User: An exposed leucine on one of the target's helices sits in the middle of this site. The target is a Stage 0 sporulation protein A homolog from Thermincola, possibly just one domain of it.

Target sequence: MSGFPLKVLIIDDQAGVRHLLEAVAQEEGCQTFTGCNGFEAVDQVKKNQPDLIFMDIRMPGMDGTQALEIILQMGLDIEIVMMTAFAEKEVLDKTPSGRVRYLIKPFDIEEIRSIIRTLADNGNNRQISVG

Starting 68-residue minibinder: MKKLSEKNRKRFEKFREFVLRVLRKKLEEIGPKSDKEARKLYEAFLEELDMYAERMEEIEREEERERR

Folding the sequences together gives this model.
Amino acid sequence: MSGFPLKVLIIDDQAGVRHLLEAVAQEEGCQTFTGCNGFEAVDQVKKNQPDLIFMDIRMPGMDGTQALEIILQMGLDIEIVMMTAFAEKEVLDKTPSGRVRYLIKPFDIEEIRSIIRTLADNGNNRQISVG
Amino acid sequence: MKKLSEKNRKRFEKFREFVLRVLRKKLEEIGPKSDKEARKLYEAFLEELDMYAERMEEIEREEERERR
């Protein structure tokens, strides 16, 4: 468990974004899963229990905010990064964000790498100190 | 993209280089099997480059306002 790669779920209706974020995560040694809407986000969380989610807010069907509410109610220990357009950040500033971070598009690829690396380091440190 | 600072131009160039590298890899995985699939992938990545360029122009305008 702790010696396995991080599991990263990427949810965005734009295939280009899914491919790009998947590539970054795979370059960092992560196992990746993808989906294109909020229904798939919820399903993938139940199925694979990822360590980290990158999820866009705007998607057809169940959007990211609806999916976020459902995922948070599951009470799982998941780091969640919501991806939002610059004009929408004021809406998110009104929402409590204890387990949720926000990433404003356009994001830097290195910013994505940093998020992944920080989470991987935290997990490794905890596992090492216990065992 | 008409006028970006050197910093923001370099950010776009790095993003573009990454996008093209990923695109080439994905096209190799598809191979010669489907022109439709390759075209869809190419169009999706071109769209991401266009969106990124538009966002960089917004960032440039915001940064100019903050510096004044």
């Amino acid at each position: 468990m702790s010696g396995f790669p991080l599991k990263v779920l990427i949810i965005d209706d734009q295939a280009g974004v899914r491919h790009l974020l998947e590539a970054v995560a795979q370059e960092e040694g992560c196992q990746t899963f993808t989906g294109c809407n909020g229904f798939e986000a919820v399903d993938q969380v139940k199925k694979n229990q990822p360590d980290l989610i990158f999820m866009d807010i705007r998607m057809p069907g169940m959007d990211g905010t609806q999916a976020l509410e459902i995922i948070l109610q599951m009470g799982l220990d998941i780091e969640i990064v919501m991806m939002t357009a610059f004009a929408e950040k004021e809406v998110l500033d009104k929402t409590p964000s204890g387990r949720v971070r926000y990433l404003i598009k356009p994001f830097d690829i290195e910013e994505i790498r940093s998020i992944i690396r920080t989470l991987a380091d935290n997990g490794n440190n905890r596992q090492i100190s216990v065992g | 993209m008409k006028k970006l600072s050197e910093k923001n131009r370099k950010r776009f160039e790095k993003f573009r280089e990454f996008v093209l590298r990923v695109l080439r890899k994905k096209l190799e995985e598809i191979g010669p099997k489907s022109d439709k699939e390759a075209r869809k992938l190419y169009e999706a990545f071109l769209e991401e480059l266009d969106m990124y360029a538009e966002r960089m122009e917004e960032i440039e305008r915001e940064e100019e306002r903050e510096r004044r």

How does the binder meet it?

Advisor: That leucine is the target's Leu20, and both binder helices lie against it. The second also reaches target loops carrying Phe86 and Pro106. All structures and outcomes here are computed, and none is confirmed by experiment. Each mutant is compared with the incumbent, the best design so far.

User: The first mutant changes binder Phe18 to Ile and Ile59 to Val. Phe18 touches target Leu20, Val24 and Ile109, and Ile59 touches Pro106. Does it retain, exceed or fall short of the starting design's binding?

Advisor: It is predicted to fall far short, with no reliable pose. Isoleucine may fill that hydrophobic patch poorly, though either change could be responsible.

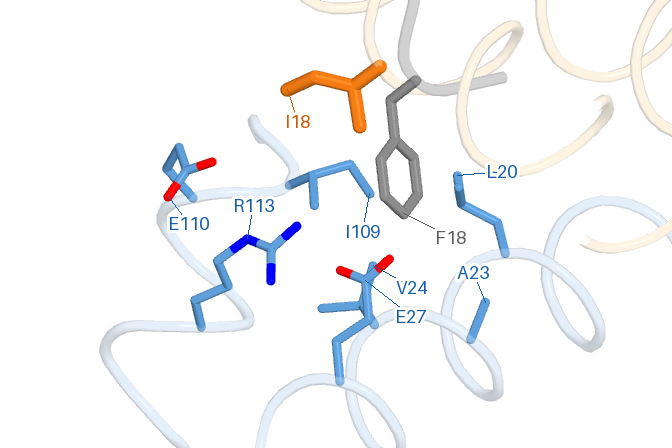
Binder Phe18 to Ile near target Leu20, Val24 and Ile109, with the old side chain gray, the new one orange and target residues blue. Throughout, dashed lines are the polar contacts of just the one model drawn; the text counts only contacts that most of the models share.

User: Take Phe18 to Leu with Val19 to Ile. Both original residues contact target Leu20. Is this worth synthesizing for tighter binding?

Advisor: No, predicted binding is far worse, and the placement is uncertain. Both changes preserve hydrophobicity, so shape may be the problem.

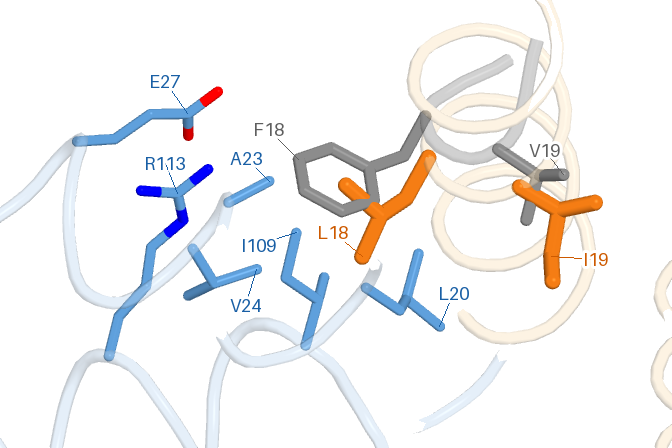
Phe18 to Leu and Val19 to Ile near target Leu20, Val24 and Ile109.

User: Binder Arg11 forms a salt bridge with target Asp108, and Leu41 rests on target His19. Characterise Arg11 to Gln with Leu41 to Lys.

Advisor: Strongly unfavourable in the prediction, which finds no dependable pose. Glutamine cannot supply the charge, and lysine puts one at a nonpolar contact. Either could hurt.

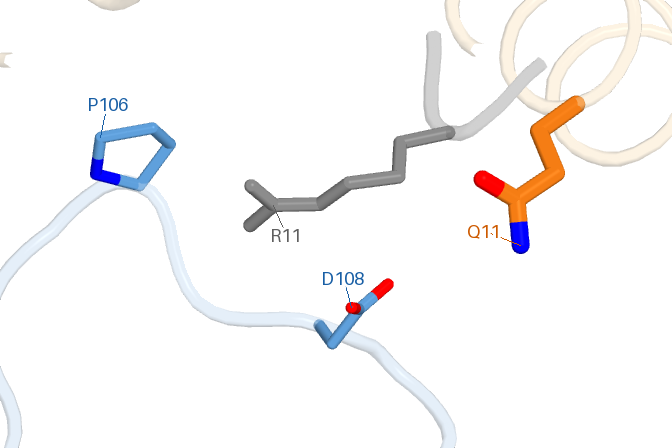
Arg11 to Gln, overlaid on the incumbent's pose, near target Pro106 and Asp108.

User: True or false: Phe18 to Met with Met56 to Asn favors binding. Phe18 covers the target's Leu20 patch, and Met56 touches Pro106.

Advisor: False; modelled binding is far worse and the pose unresolved. Every replacement of Phe18 so far fares badly, which suggests the ring matters, but each comes with a second change.

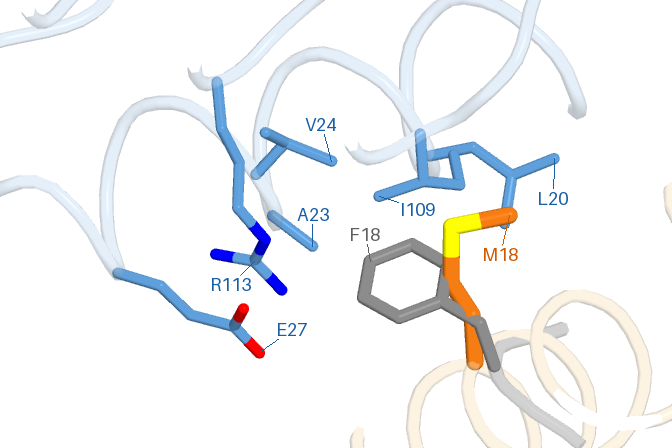
Phe18 to Met, overlaid on the incumbent's pose, near target Leu20, Val24 and Ile109.

User: Binder Tyr52 lies against target Pro106. Does Tyr52 to Ile match, beat or trail the incumbent?

Advisor: It is predicted to trail by a wide margin, without a settled pose. Aromatic rings stack well on proline, and a branched aliphatic side chain probably cannot substitute here.

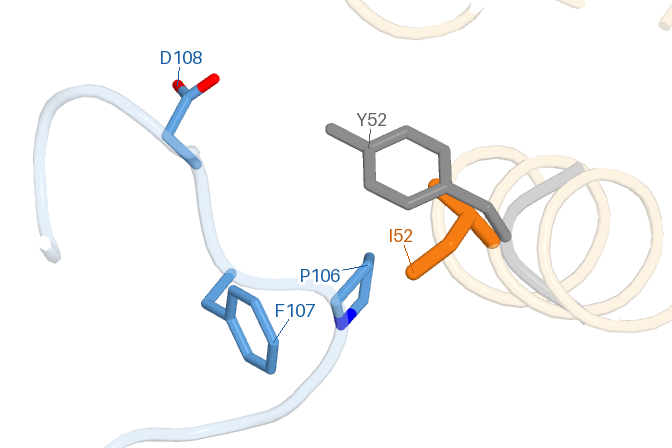
Tyr52 to Ile, overlaid on the incumbent's pose, near target Pro106, Phe107 and Asp108.

User: Binder Met51 contacts target Gln14. Would Met51 to Ala be worth making?

Advisor: Probably not; predicted binding is about the same. Alanine makes no consistent contact with the target, so methionine's seems to contribute little. The incumbent keeps Met51.

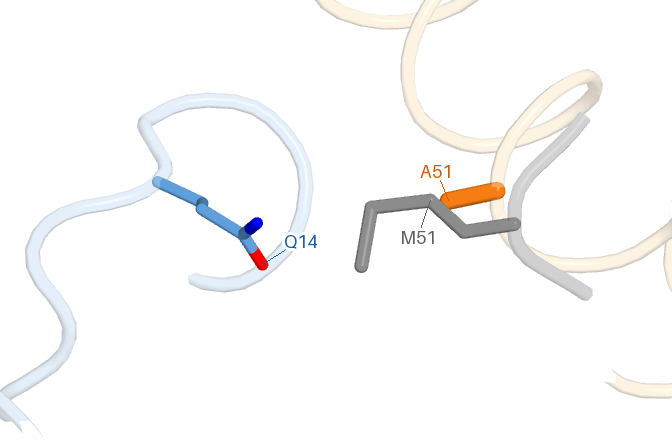
Met51 to Ala near target Gln14.

User: Binder Glu48 lies against target Gly16, Val17 and Leu20. What is the effect of Glu48 to Lys together with Met51 to Leu, at the Gln14 contact?

Advisor: Predicted binding suffers greatly, and no trustworthy pose emerges. Since position 51 tolerates alanine, the charge reversal is the likelier cause, though it is not isolated.

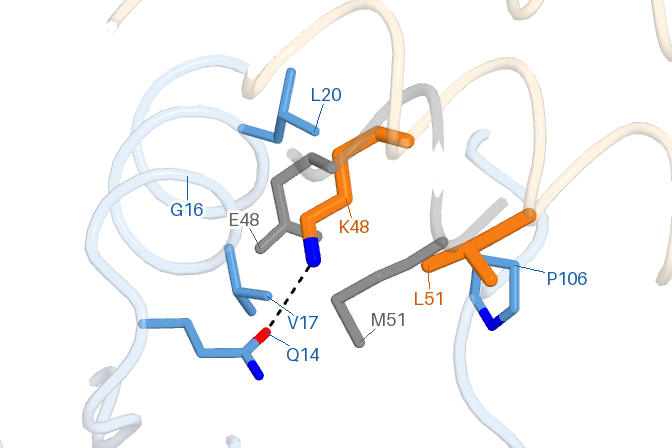
Glu48 to Lys and Met51 to Leu near target Gln14, Gly16, Val17 and Leu20.

User: True or false: Glu48 to Met alone, at that same Gly16, Val17 and Leu20 surface, helps binding.

Advisor: False; it is predicted to weaken binding. Methionine touches the same residues, and binder Phe18 gains target Glu27. However, binder Val22 and Phe45 lose Leu20, and Glu62 loses target Phe86. A nonpolar tip here may shift the surrounding fit.

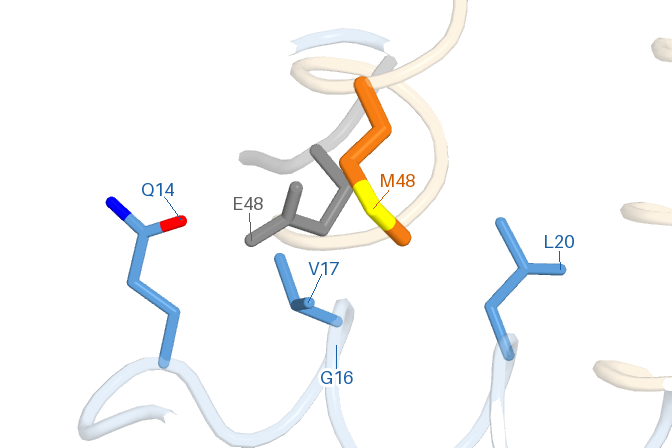
Glu48 to Met near target Gly16, Val17 and Leu20.

User: Does Arg11 to His, at the salt bridge to target Asp108, preserve, raise or lower binding?

Advisor: It lowers predicted binding. Histidine only grazes Asp108, probably because it is shorter and mostly uncharged.

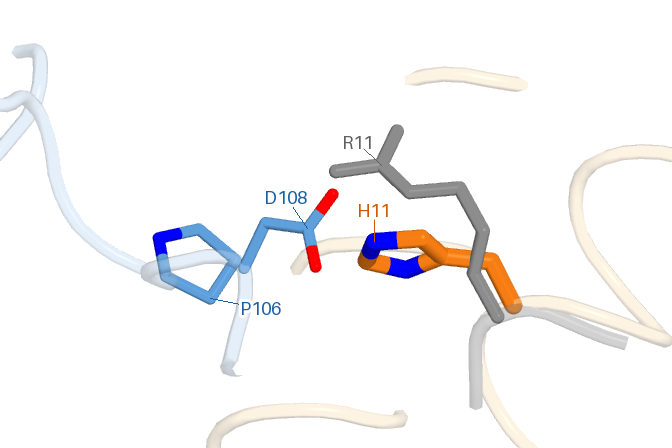
Arg11 to His near target Pro106 and Asp108.

User: Is Tyr52 to Arg, at the contact with target Pro106, a candidate for synthesis?

Advisor: No, it is expected to bind worse, and its pose is unclear. The setback is smaller than with isoleucine, but neither appears to replace the aromatic ring.

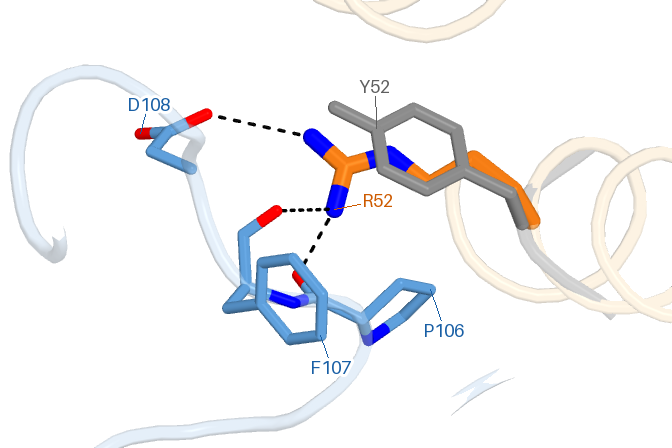
Tyr52 to Arg near target Pro106, Phe107 and Asp108.

User: Binder Val22 touches target Leu20 and Ala23, while Glu48 lies over Gly16. Characterise Val22 to His with Glu48 to Trp.

Advisor: Very unfavourable by prediction, with no credible placement. Both add bulk against the target helix and may crowd it, but their effects cannot be separated.

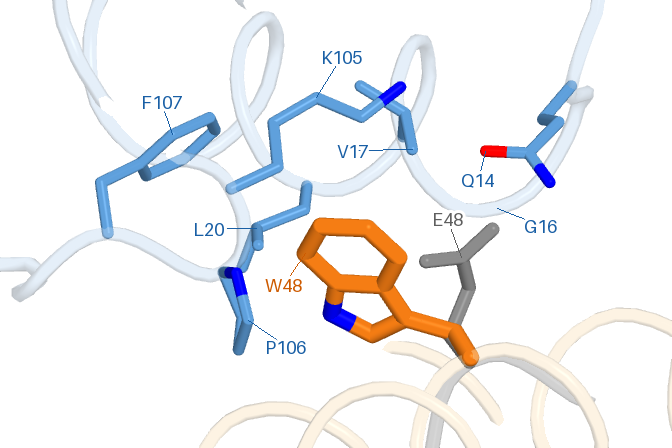
Glu48 to Trp near target Gln14, Gly16, Val17 and Leu20.

User: True or false: Glu48 to Asn improves on glutamate's fit against target Gly16, Val17 and Leu20.

Advisor: False; computed binding is worse, and the pose is in doubt. Asparagine is both shorter and uncharged, so either difference might matter.

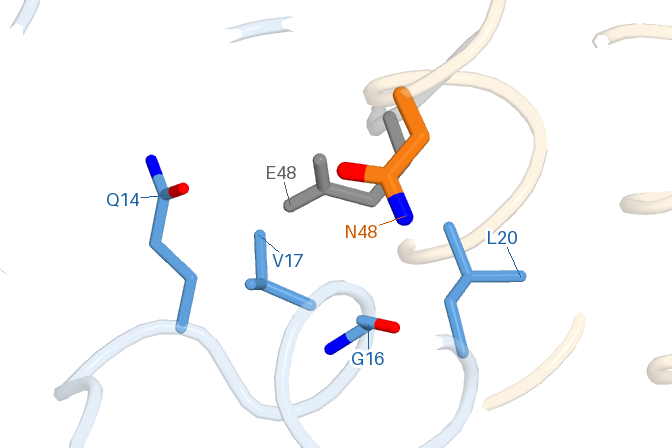
Glu48 to Asn near target Gln14, Gly16, Val17 and Leu20.

User: Binder Arg55 lies along target Lys105 and Pro106. Does Arg55 to Thr keep, gain or lose binding?

Advisor: It roughly keeps it in the prediction. Threonine holds Pro106 but not Lys105. Binder Ile59 gains target Phe86 and Glu62 pairs with target Lys89, while the Arg11 bridge to Asp108 disappears. These shifts may cancel, and the incumbent stays.

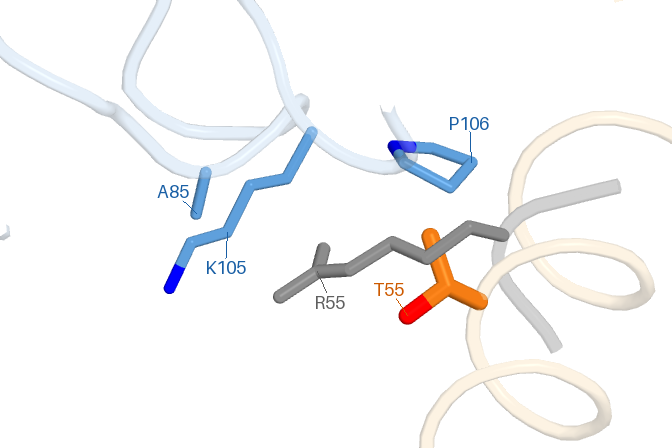
Arg55 to Thr near target Ala85, Lys105 and Pro106.

User: Would you synthesize Glu48 to Asp, again at target Gly16, Val17 and Leu20?

Advisor: No, predicted binding is worse, with no firm pose. Aspartate keeps the charge but is shorter, like asparagine, which suggests that reach matters.

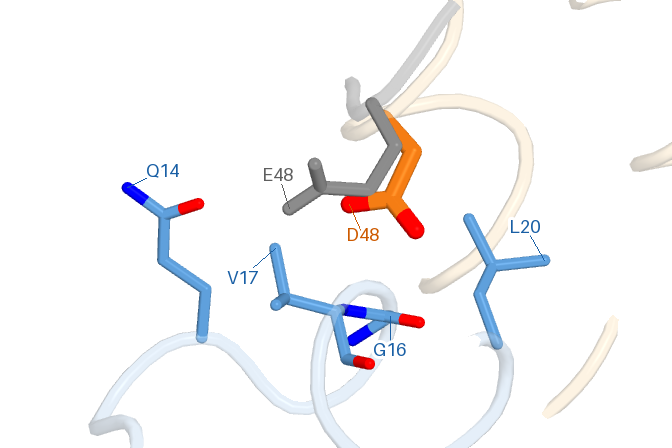
Glu48 to Asp near target Gln14, Gly16, Val17 and Leu20.

User: Binder Lys26 touches target His19 and pairs with Glu22. Binder Phe45 covers target Gly16, His19 and Leu20. What do Lys26 to Asp and Phe45 to Thr do together?

Advisor: They are predicted to harm binding badly, leaving the pose undetermined. Aspartate would face a like charge and threonine offers much less hydrophobic surface, so both are plausible causes.

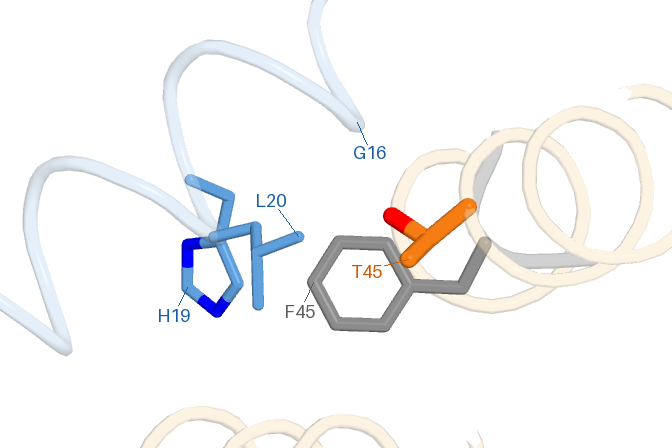
Phe45 to Thr near target Gly16, His19 and Leu20.

User: True or false: Ile59 to Glu, replacing a contact with target Pro106, favors binding.

Advisor: True, as predicted, and this mutant becomes the incumbent. Glu59 lies against target Phe86 instead, and binder Arg55 and Glu58 also meet that ring. Long charged side chains have nonpolar stems, which may cover the phenylalanine while their tips stay in water.

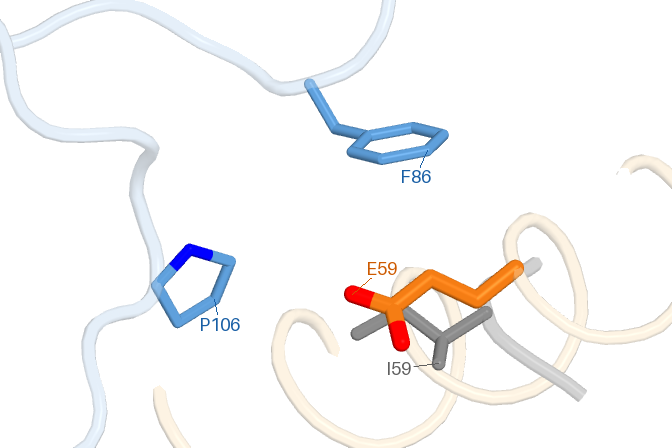
Ile59 to Glu near target Phe86 and Pro106.

User: With Glu59 in place, consider Phe45 to Leu and Glu48 to Gln. Both original residues touch target Gly16 and Leu20, with Phe45 also on His19 and Glu48 on Val17. How does this compare with the incumbent?

Advisor: It exceeds it in predicted binding, and both changes carry forward. Leu45 keeps only Leu20. Gln48 touches Gly16 and Leu20 and hydrogen-bonds to target Gln14, while binder Ala44 gains target Ala15. Glutamine preserves glutamate's length and a polar tip, and the smaller leucine may let the helices settle closer. Neither change can be credited alone.

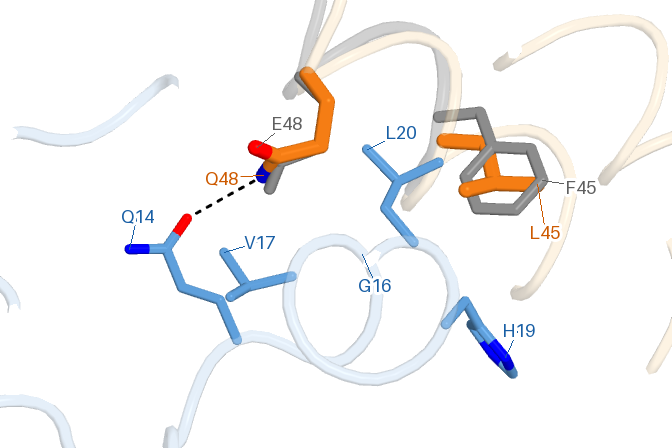
Glu48 to Gln and Phe45 to Leu near target Gln14, Gly16, His19 and Leu20.

User: Arg11 still pairs with target Asp108. Is Arg11 to Lys worth making?

Advisor: No, it is predicted to bind worse. Lysine keeps the charge yet holds no stable target contact. Together with histidine, this suggests a need for arginine's reach and broad hydrogen-bonding tip.

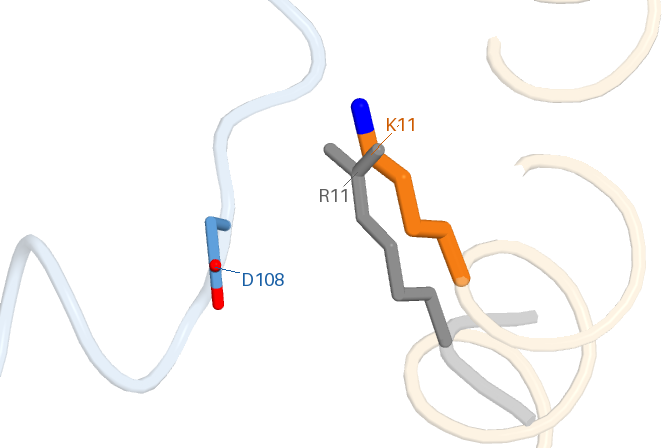
Arg11 to Lys near target Asp108.

User: Binder Met51 now touches target Pro106, and Glu58 touches Phe86. Characterise Met51 to Ala with Glu58 to Ala.

Advisor: Neutral; predicted binding is about unchanged. Each alanine keeps its target partner, so the longer side chains seem dispensable. Neither change is adopted.

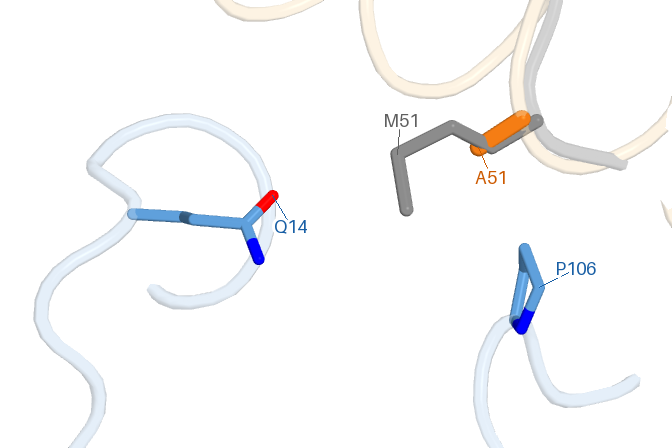
Met51 to Ala near target Gln14 and Pro106.

User: Which design comes out best?

Advisor: The one carrying Phe45 to Leu, Glu48 to Gln and Ile59 to Glu. It is predicted to bind far better than the start, with a confidently modelled interface.

Final sequence: MKKLSEKNRKRFEKFREFVLRVLRKKLEEIGPKSDKEARKLYEALLEQLDMYAERMEEEEREEERERR

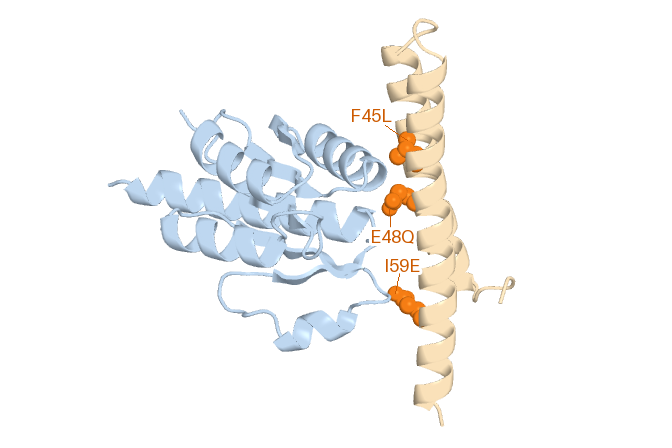
The final complex, with the target pale blue, the binder pale orange and the side chains that differ from the start as orange spheres.

User: What does this target want from a binder?

Advisor: The predictions favor a hydrophobic core around target Leu20, made by binder Phe15, Phe18, Val19, Val22 and Leu45. Phe18 looks worth keeping, though the evidence comes only from paired changes. Position 48 suits a polar side chain of glutamine's length, able to reach target Gln14.

On the loops, they favor an aromatic residue at 52. In the final model, Tyr52 rests on target Pro106 and hydrogen-bonds to Asp108. Glutamate is preferred to isoleucine at 59, joining binder Arg55, Glu58 and Glu62 around target Phe86. Positions 51, 55 and 58 tolerate smaller residues in the mutants tried.

At the rim, arginine is favored at 11, facing target Asp108, although one mutant loses that bridge without a net cost. Binder Arg21, Lys26 and Glu62 pair with target Glu27, Glu22 and Lys89, but none is changed on its own.

The predictions argue against shortening position 48 or making it nonpolar, removing the ring at 52, and substituting lysine or histidine at 11. Less certainly, they disfavor bulky rings at 22 and 48, lysine at 41 or 48, aspartate at 26 and threonine at 45.